# Editing a nanobody against a bacterial helicase

The target is a bacterial helicase, or possibly one domain of it. Its site consists mostly of β-strands and adjoining loops, mixing charged, polar and hydrophobic side chains.

Target: MPKLNTFDVVIRTGARGPGAAPKWSINGFVVDFEQSKGGTGPGETFEGTANPGSFPHTLLIRGPESGAWDIEEARITYFTQGDQPYAVRLGAVTLDADADLNIWYERPQKVFDV

Starting nanobody: EVQLQASGGGLVQAGGSLRLSCAASGRTDDIYAAAWFRQAPGKEREFVTAIWKLSGVTSYTDSVKGRFTISRDNAKNTVYLEMNSLKPEDTAVYYCATQDVDKYDSFNRAGGYDYWGQGTQVTVSS

Folding the sequences together gives this model.
């Protein structure tokens, strides 16, 4: 299990979004993004950077406390210790107060040159 | 639209150093990552290094690790490549390129980059 030094997210919001920057969590600990740009309103693109510096068992983008967040696409770029950066693309999903986005399920397969 | 101006190339002896600059202008707020590629005569353009604008994280191709350093000055919208311990094999035209935040593509392939500078020649003599 690799140590995750940093990850970036680029998330495009569809028809419904909370507007505020989302939170993320690692192993149950909820954290704000250290740096971010954009927003999560309808049609907006959110870019965020997080520096967990830890070994994830769970890694989540948290759903909003109220309302819906329609994610059309999300790109997660992982900067792990000892490996080349790799990215995954996640398709459409809607988050809310009861639904988070898991971004460390079974450790994403490395994707070089994509 | 982003315009990129690469500079700083030249002729240098093996073991020497050069510093390349890539100044960006235009809609620079949309830049997600910047990279240097190089192209030697008769070869395809190859990835050298990248830096992610927001995080500052860097990545290098194996052949330049420990010798090359990419850095950024966000206030000047400029990316730098410090090249040390240069070898004749480093001789190439060096191109800077940027990827927009909405681009979902590879960081180490030329097709993943939206805007390109004109290139600057680096020649390393033995």

All structures and binding outcomes here are computed predictions, not measurements. Numbering runs sequentially along each chain, without an antibody scheme. Each mutant carries edits to the binder and is compared with the baseline, the best design so far.

## Leu54→Lys/Asn108→Arg

Problem: Leu54 in CDR2 lies against target Gln35, Lys37, Glu47, Gly48 and Thr49, while Asn108 in CDR3 grazes target Asp113. Do these edits favour or disfavour binding?

Solution: They are predicted to disfavour it strongly, and no reliable pose emerges. Lysine may fit leucine's seat poorly, but either edit could be responsible.

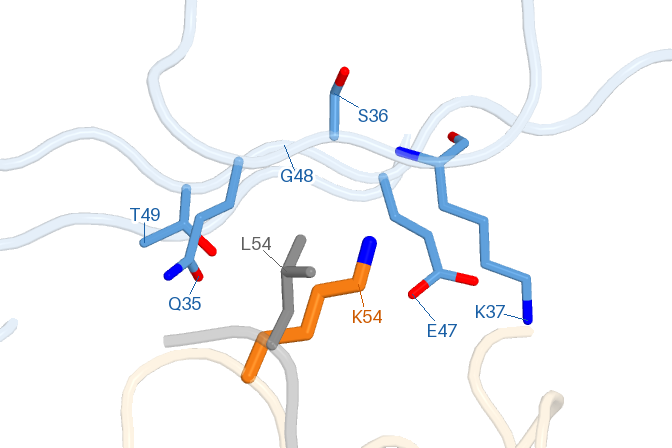
Leu54→Lys near target Gln35, Lys37 and Glu47, with the old side chain gray, the new one orange and target residues blue. Only one of the repeated predictions is pictured each time, with dashes for its possible hydrogen bonds; the text counts only contacts that most of the models share.

## Phe107→Met

Problem: Phe107 in CDR3 rests on target Pro85. Would methionine be preferred over the baseline?

Solution: No, the baseline is predicted to bind far better, and the mutant's placement is uncertain. A flat aromatic ring probably covers proline better than a flexible chain does.

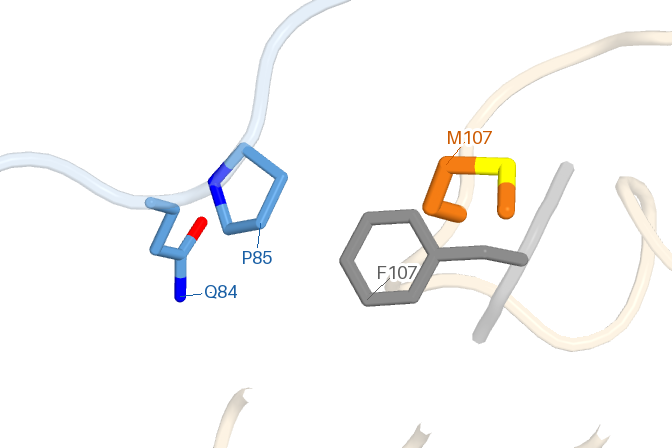
Phe107→Met beside target Gln84 and Pro85.

## Tyr32→Lys/Tyr104→Leu

Problem: Tyr32 in CDR1 contacts target Val10 and Glu47 and hydrogen-bonds to Thr77. Tyr104 in CDR3 leans on target Arg75. Does binding go up, down or stay flat?

Solution: Down, in the prediction, with no dependable pose. Both edits remove a ring and a hydroxyl, and either loss may matter.

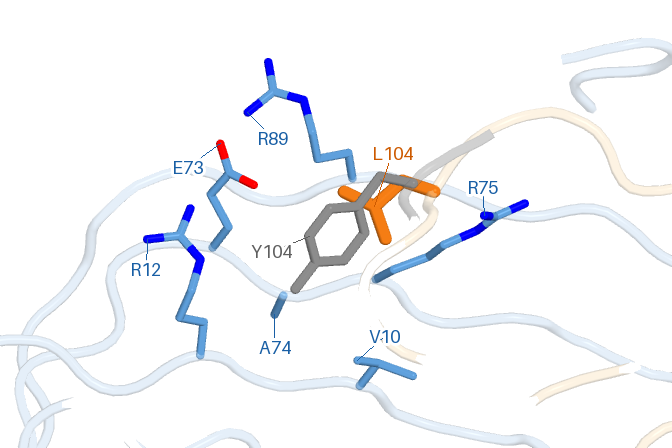
Tyr104→Leu, laid onto the baseline's pose, near target Val10, Arg75 and Arg89.

## Val101→Ile/Asp102→Pro

Problem: In CDR3, Val101 contacts target Val10 and Glu47, while Asp102 only brushes target Thr45. Is binding tighter or looser after these edits?

Solution: Tighter, as modelled, and this mutant becomes the baseline. The pose shifts: Ile101 meets target Arg75, and Pro102 sits against Val10 and Arg75, its backbone hydrogen-bonding to the latter. Binder Tyr32 gains a hydrogen bond to target Asp8, though binder Ser59 loses one to target Gln84. Proline may brace the loop, but the edits share the credit.

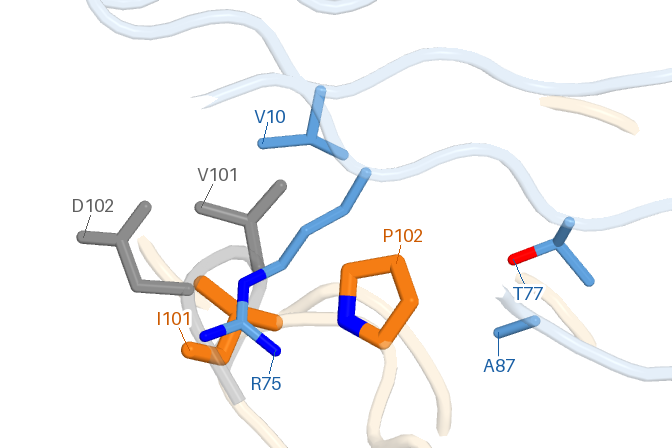
Val101→Ile/Asp102→Pro near target Val10 and Arg75, with the old binder laid onto the new pose.

## Lys53→Leu/Asp105→Gly

Problem: Lys53 in CDR2 sits near the like charge of target Lys37, and Asp105 in CDR3 has no lasting contact. What do these edits do to complex formation?

Solution: It is predicted to be favoured, and both edits join the baseline. Leu53 makes no consistent contact, and Gly105 just reaches target Phe112. Relief of charge repulsion or a freer backbone could explain the gain.

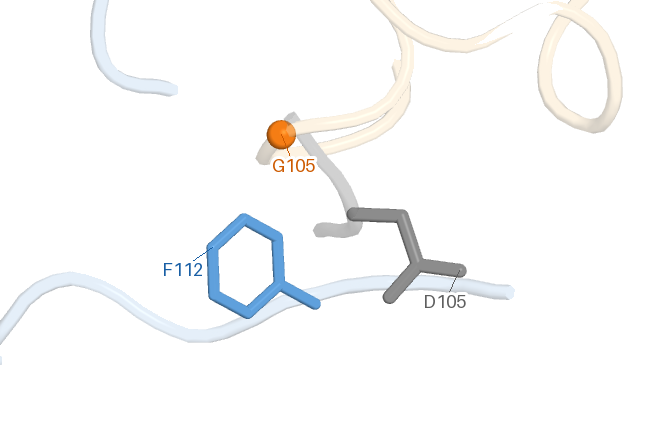
Asp105→Gly beside target Phe112.

## Tyr32→Leu

Problem: Tyr32 now hydrogen-bonds to target Asp8 and Thr77 and lies against Asp8, Val10 and Glu47. Does leucine favour or disfavour binding?

Solution: It is predicted to disfavour binding strongly, leaving no trustworthy pose. Leucine is hydrophobic but cannot replace those hydrogen bonds, which likely help anchor CDR1.

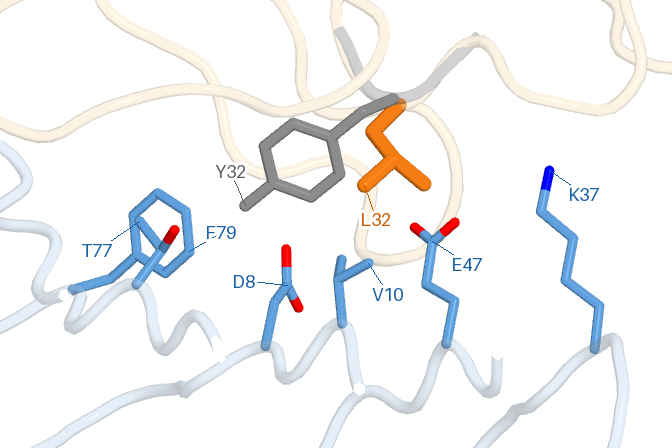
Tyr32→Leu, laid onto the baseline's pose, near target Asp8, Val10 and Thr77.

## Leu54→Gly/Tyr104→Trp

Problem: Leu54 touches target Gln35, Ser36 and Glu47 through Thr49. Tyr104 now lies along target Lys110, Val111 and Phe112, hydrogen-bonding to Val111's backbone. Would this mutant be preferred?

Solution: No, the baseline is expected to bind far better, and the mutant finds no convincing pose. Glycine strips away packing while tryptophan trades a hydroxyl for bulk, and either could be costly.

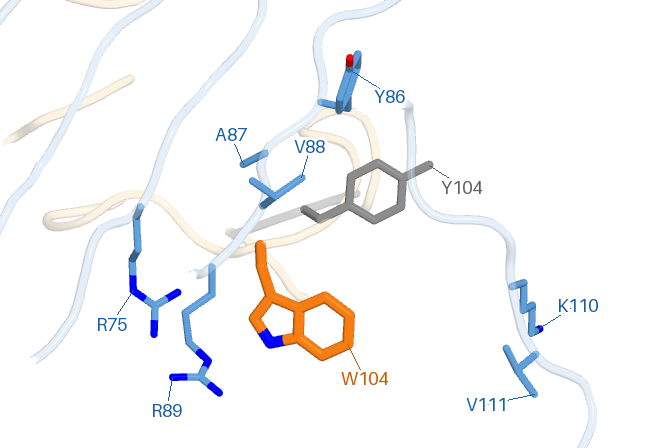
Tyr104→Trp near target Tyr86, Lys110 and Val111.

## Tyr104→Phe

Problem: This edit removes only the hydroxyl from Tyr104, the residue bonded to target Val111's backbone. Is binding up, down or flat?

Solution: Down, by prediction. Phe104 still touches target Val111 but loses the hydrogen bond and the packing on Lys110 and Phe112. The hydroxyl probably holds the ring in place.

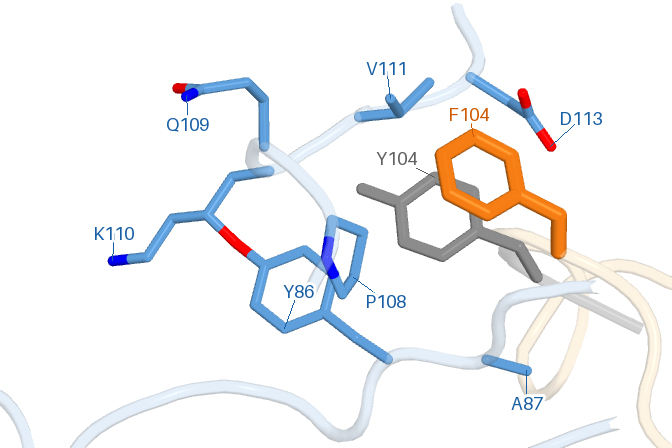
Tyr104→Phe near target Lys110, Val111 and Asp113.

## Tyr32→Gln

Problem: Tyr32 bonds to target Asp8 and Thr77 while covering Val10. Is binding tighter or looser with glutamine?

Solution: Much looser, as computed, with the pose unresolved. Glutamine can form hydrogen bonds, so this spot seems to need tyrosine's reach and flat ring as well.

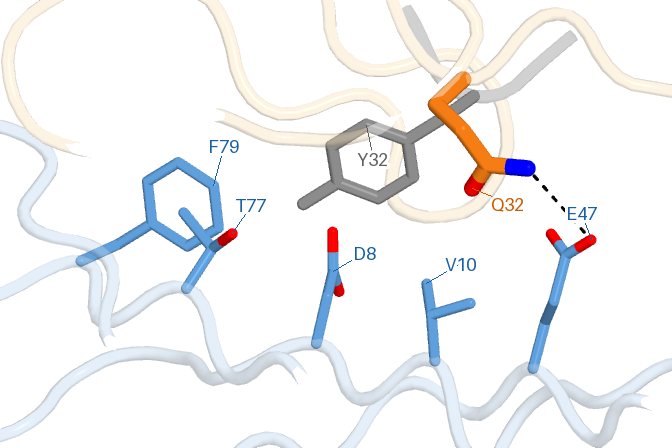
Tyr32→Gln near target Asp8, Val10 and Thr77.

## Tyr32→Arg/Tyr104→Trp

Problem: Tyr32 touches the target's acidic Asp8 and Glu47, and Tyr104 lies along target Lys110 to Phe112. How does complex formation respond to these edits?

Solution: It is predicted to be strongly disfavoured, and no reliable pose appears. Any attraction between arginine and the acids apparently fails to offset replacing both tyrosines.

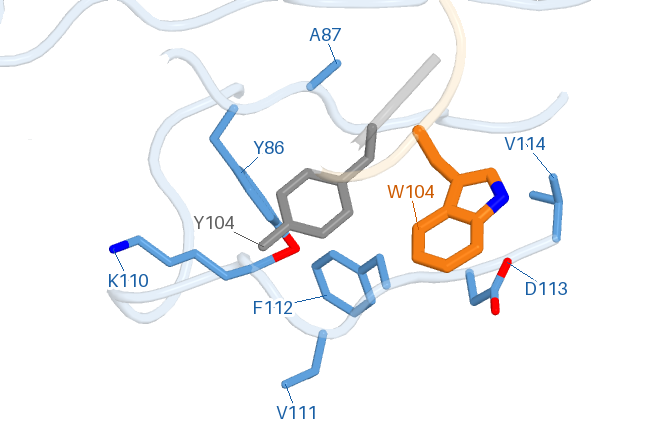
Tyr104→Trp near target Lys110, Val111 and Phe112.

## Val57→Phe

Problem: Val57 in CDR2 nestles against target Thr6 and Phe79. Does phenylalanine favour or disfavour binding?

Solution: It is predicted to disfavour binding. Phe57 keeps target Phe79 but loses Thr6, suggesting that a compact side chain fits between them better.

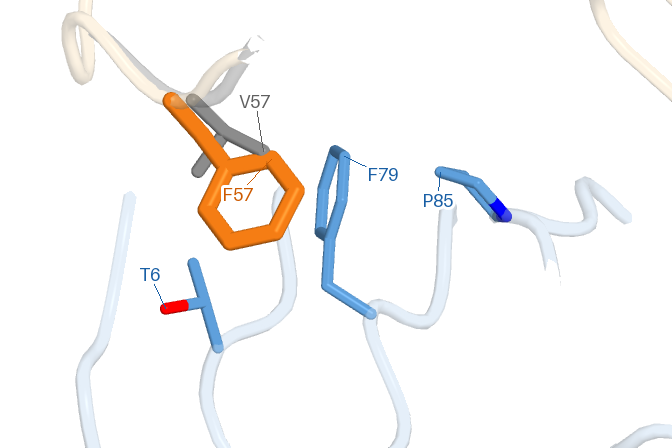
Val57→Phe near target Thr6, Phe79 and Pro85.

## Leu54→Tyr

Problem: Leu54 spans the target strands carrying Gln35 and Glu47. Would tyrosine be preferred there?

Solution: No, the baseline is predicted to bind far better, and the mutant has no settled pose. This seat, which includes target Gly48, probably suits leucine's size and shape too closely to accept a long ring.

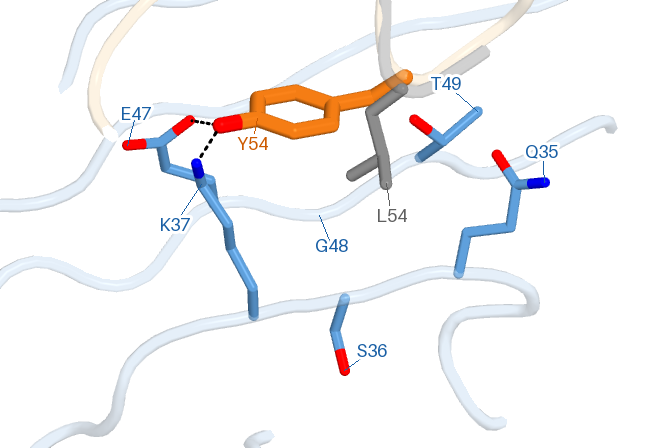
Leu54→Tyr near target Gln35, Glu47 and Gly48.

## Ser106→Tyr

Problem: Ser106 in CDR3 makes only glancing contact with target Asp113. Does tyrosine send binding up, down or leave it flat?

Solution: Up, in the prediction, making this the baseline. Tyr106 lies against target Gln84 and Tyr86, likely covering surface that serine cannot reach. Binder Ser59 regains its hydrogen bond to target Gln84, and binder Phe107 exchanges contact with Gln84 for target Thr77.

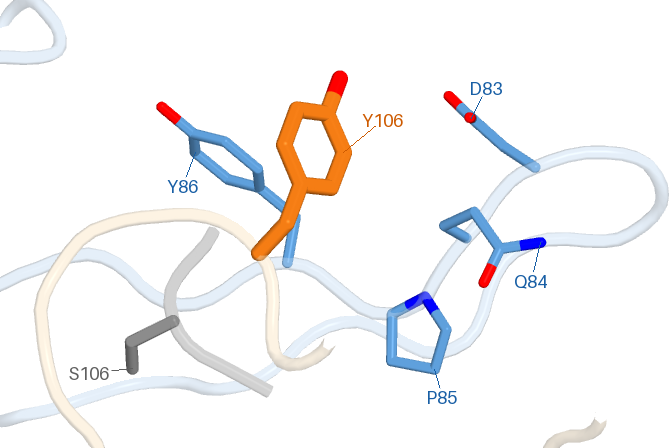
Ser106→Tyr near target Gln84 and Tyr86, with the old binder laid onto the new pose.

## Lys103→Ala/Tyr104→Phe

Problem: Lys103 in CDR3 skims target Arg75 and Ala87. Tyr104 now hydrogen-bonds to target Tyr86 and the backbones of Lys110 and Val111. Is binding tighter or looser after these edits?

Solution: Much looser, as modelled. Ala103 grazes target Ala87, and Phe104 moves to target Val88 and Arg89 without those bonds. Binder Tyr106 and Phe107 also lose some packing. The missing hydroxyl is a likely cause, as before, though alanine may contribute.

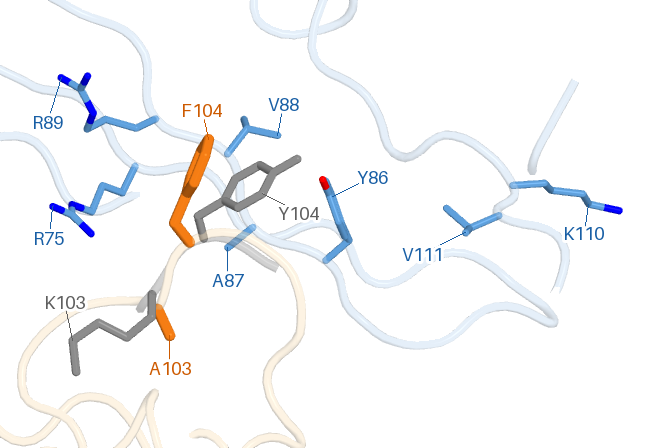
Lys103→Ala/Tyr104→Phe near target Arg75, Tyr86 and Val88.

## Gln99→Glu/Pro102→Ser

Problem: Gln99 in CDR3 has no persistent contact, while Pro102 rests on target Val10 and Arg75. What happens to complex formation with these edits?

Solution: It is predicted to be disfavoured. Glu99 forms a salt bridge with target Arg75, but Ser102 merely brushes Arg89. Binder Asp29 and Tyr32 lose their hydrogen bonds to target Lys37 and Asp8, respectively. The new charge pair apparently cannot pay for the rearrangement.

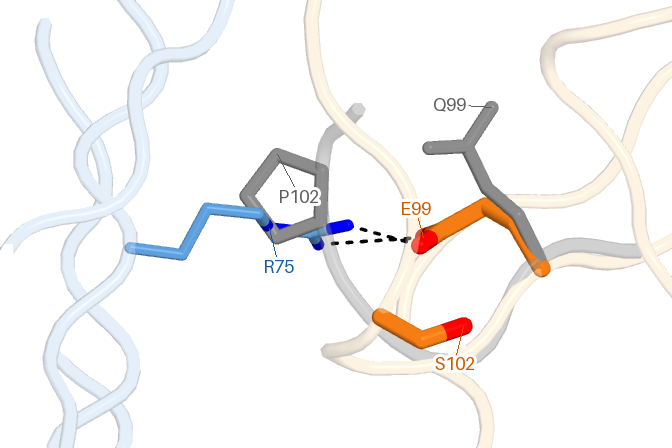
Gln99→Glu/Pro102→Ser near target Arg75, with the old binder laid onto the new pose.

## Trp52→His/Ser55→Tyr

Problem: In CDR2, Trp52 covers target Phe79 and Pro85, and Ser55 touches target Thr49. Do these edits favour or disfavour binding?

Solution: They are predicted to disfavour it strongly, giving no credible pose. Histidine offers less hydrophobic surface and tyrosine may crowd its neighbours, but the effects cannot be separated.

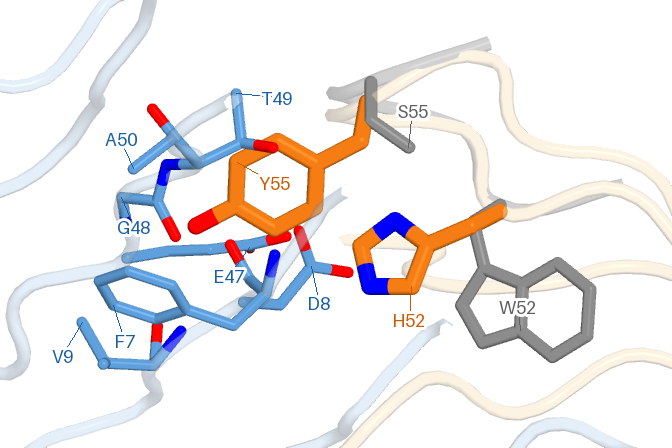
Trp52→His/Ser55→Tyr, laid onto the baseline's pose, near target Asp8, Gly48 and Thr49.

## Pro102→Ser

Problem: Pro102 contacts target Val10 and bonds through its backbone to Arg75. Would serine alone be preferred over the baseline?

Solution: No, the baseline is expected to bind far better. Ser102 holds no contact, and although binder Gln99 and Asp100 bond to target Arg75, the same CDR1 hydrogen bonds vanish. Proline likely keeps the loop seated, and Glu99 seems to soften its loss in the paired mutant.

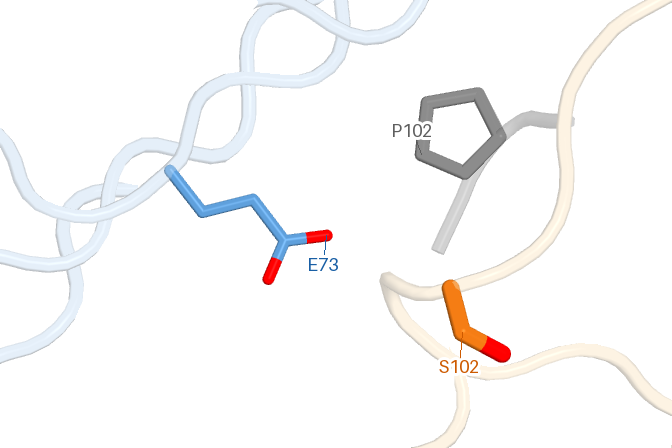
Pro102→Ser near target Glu73, with the old binder laid onto the new pose.

## Leu54→Ile/Tyr106→Asn

Problem: Leu54 reaches from target Gln35 to Thr49, and Tyr106 lies on target Gln84 and Tyr86. Is binding up, down or flat with these edits?

Solution: Far down, as computed. Ile54 keeps target Gln35, Ser36 and Glu47 but misses Gly48 and Thr49, while Asn106 makes no stable contact. Altered branching and the missing ring may both contribute.

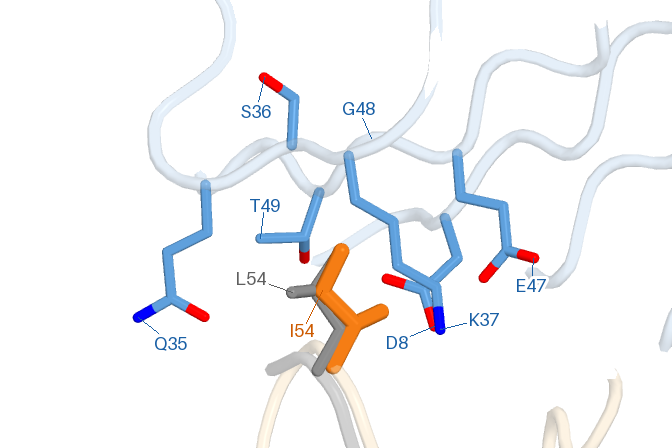
Leu54→Ile near target Gln35, Gly48 and Thr49.

## Gly105→Tyr

Problem: Gly105 now makes a backbone-to-backbone hydrogen bond with target Ala87. Is binding tighter or looser with tyrosine?

Solution: Much looser, by prediction. Tyr105 instead contacts target Pro108, Gln109 and Lys110, while binder Ser59 and Tyr104 lose their bonds to target Gln84 and Tyr86, respectively. Glycine probably allows a close backbone approach that a side chain hinders.

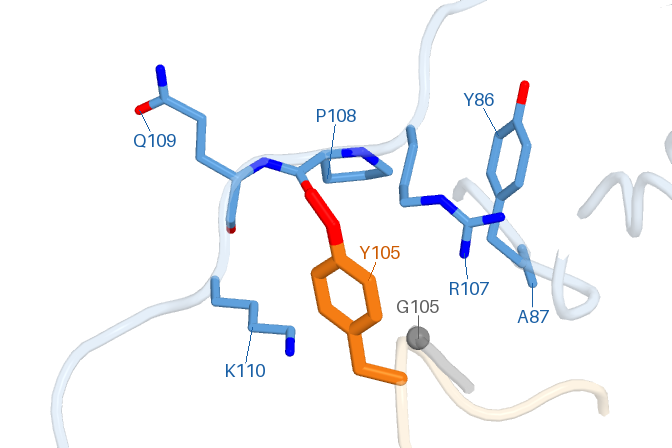
Gly105→Tyr near target Ala87, Pro108 and Lys110.

## What the target wants

The best design carries Lys53→Leu/Val101→Ile/Asp102→Pro/Asp105→Gly/Ser106→Tyr. It is predicted to bind far better than the start, with a confidently modelled interface.

Final nanobody: EVQLQASGGGLVQAGGSLRLSCAASGRTDDIYAAAWFRQAPGKEREFVTAIWLLSGVTSYTDSVKGRFTISRDNAKNTVYLEMNSLKPEDTAVYYCATQDIPKYGYFNRAGGYDYWGQGTQVTVSS

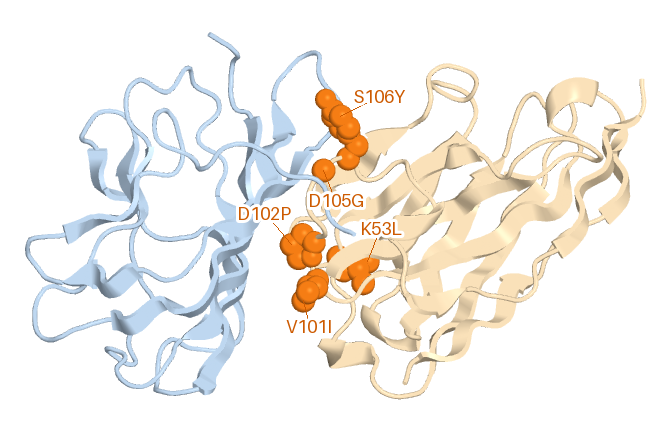
The final complex, with the target pale blue, the binder pale orange and side chains that differ from the start as orange spheres.

In CDR1, the predictions favour Tyr32, whose ring and hydroxyl engage target Asp8, Val10 and Thr77. In CDR2, they favour leucine's shape at 54 against target Gly48 and its neighbours, and compact Val57 between target Thr6 and Phe79. Trp52 and uncharged Leu53 belong to the favoured design, though neither is tested alone.

In CDR3, they favour rigid Pro102 at target Val10 and Arg75, a hydroxyl-bearing Tyr104 bonding to the target's tail, and Gly105 close to target Ala87. Aromatic Tyr106 and Phe107 cover the target from Gln84 to Ala87.

The predictions argue against replacing Tyr32, Tyr104 or Phe107, adding bulk at 54, 57 or 105, and giving up Pro102, even when new polar contacts appear in exchange.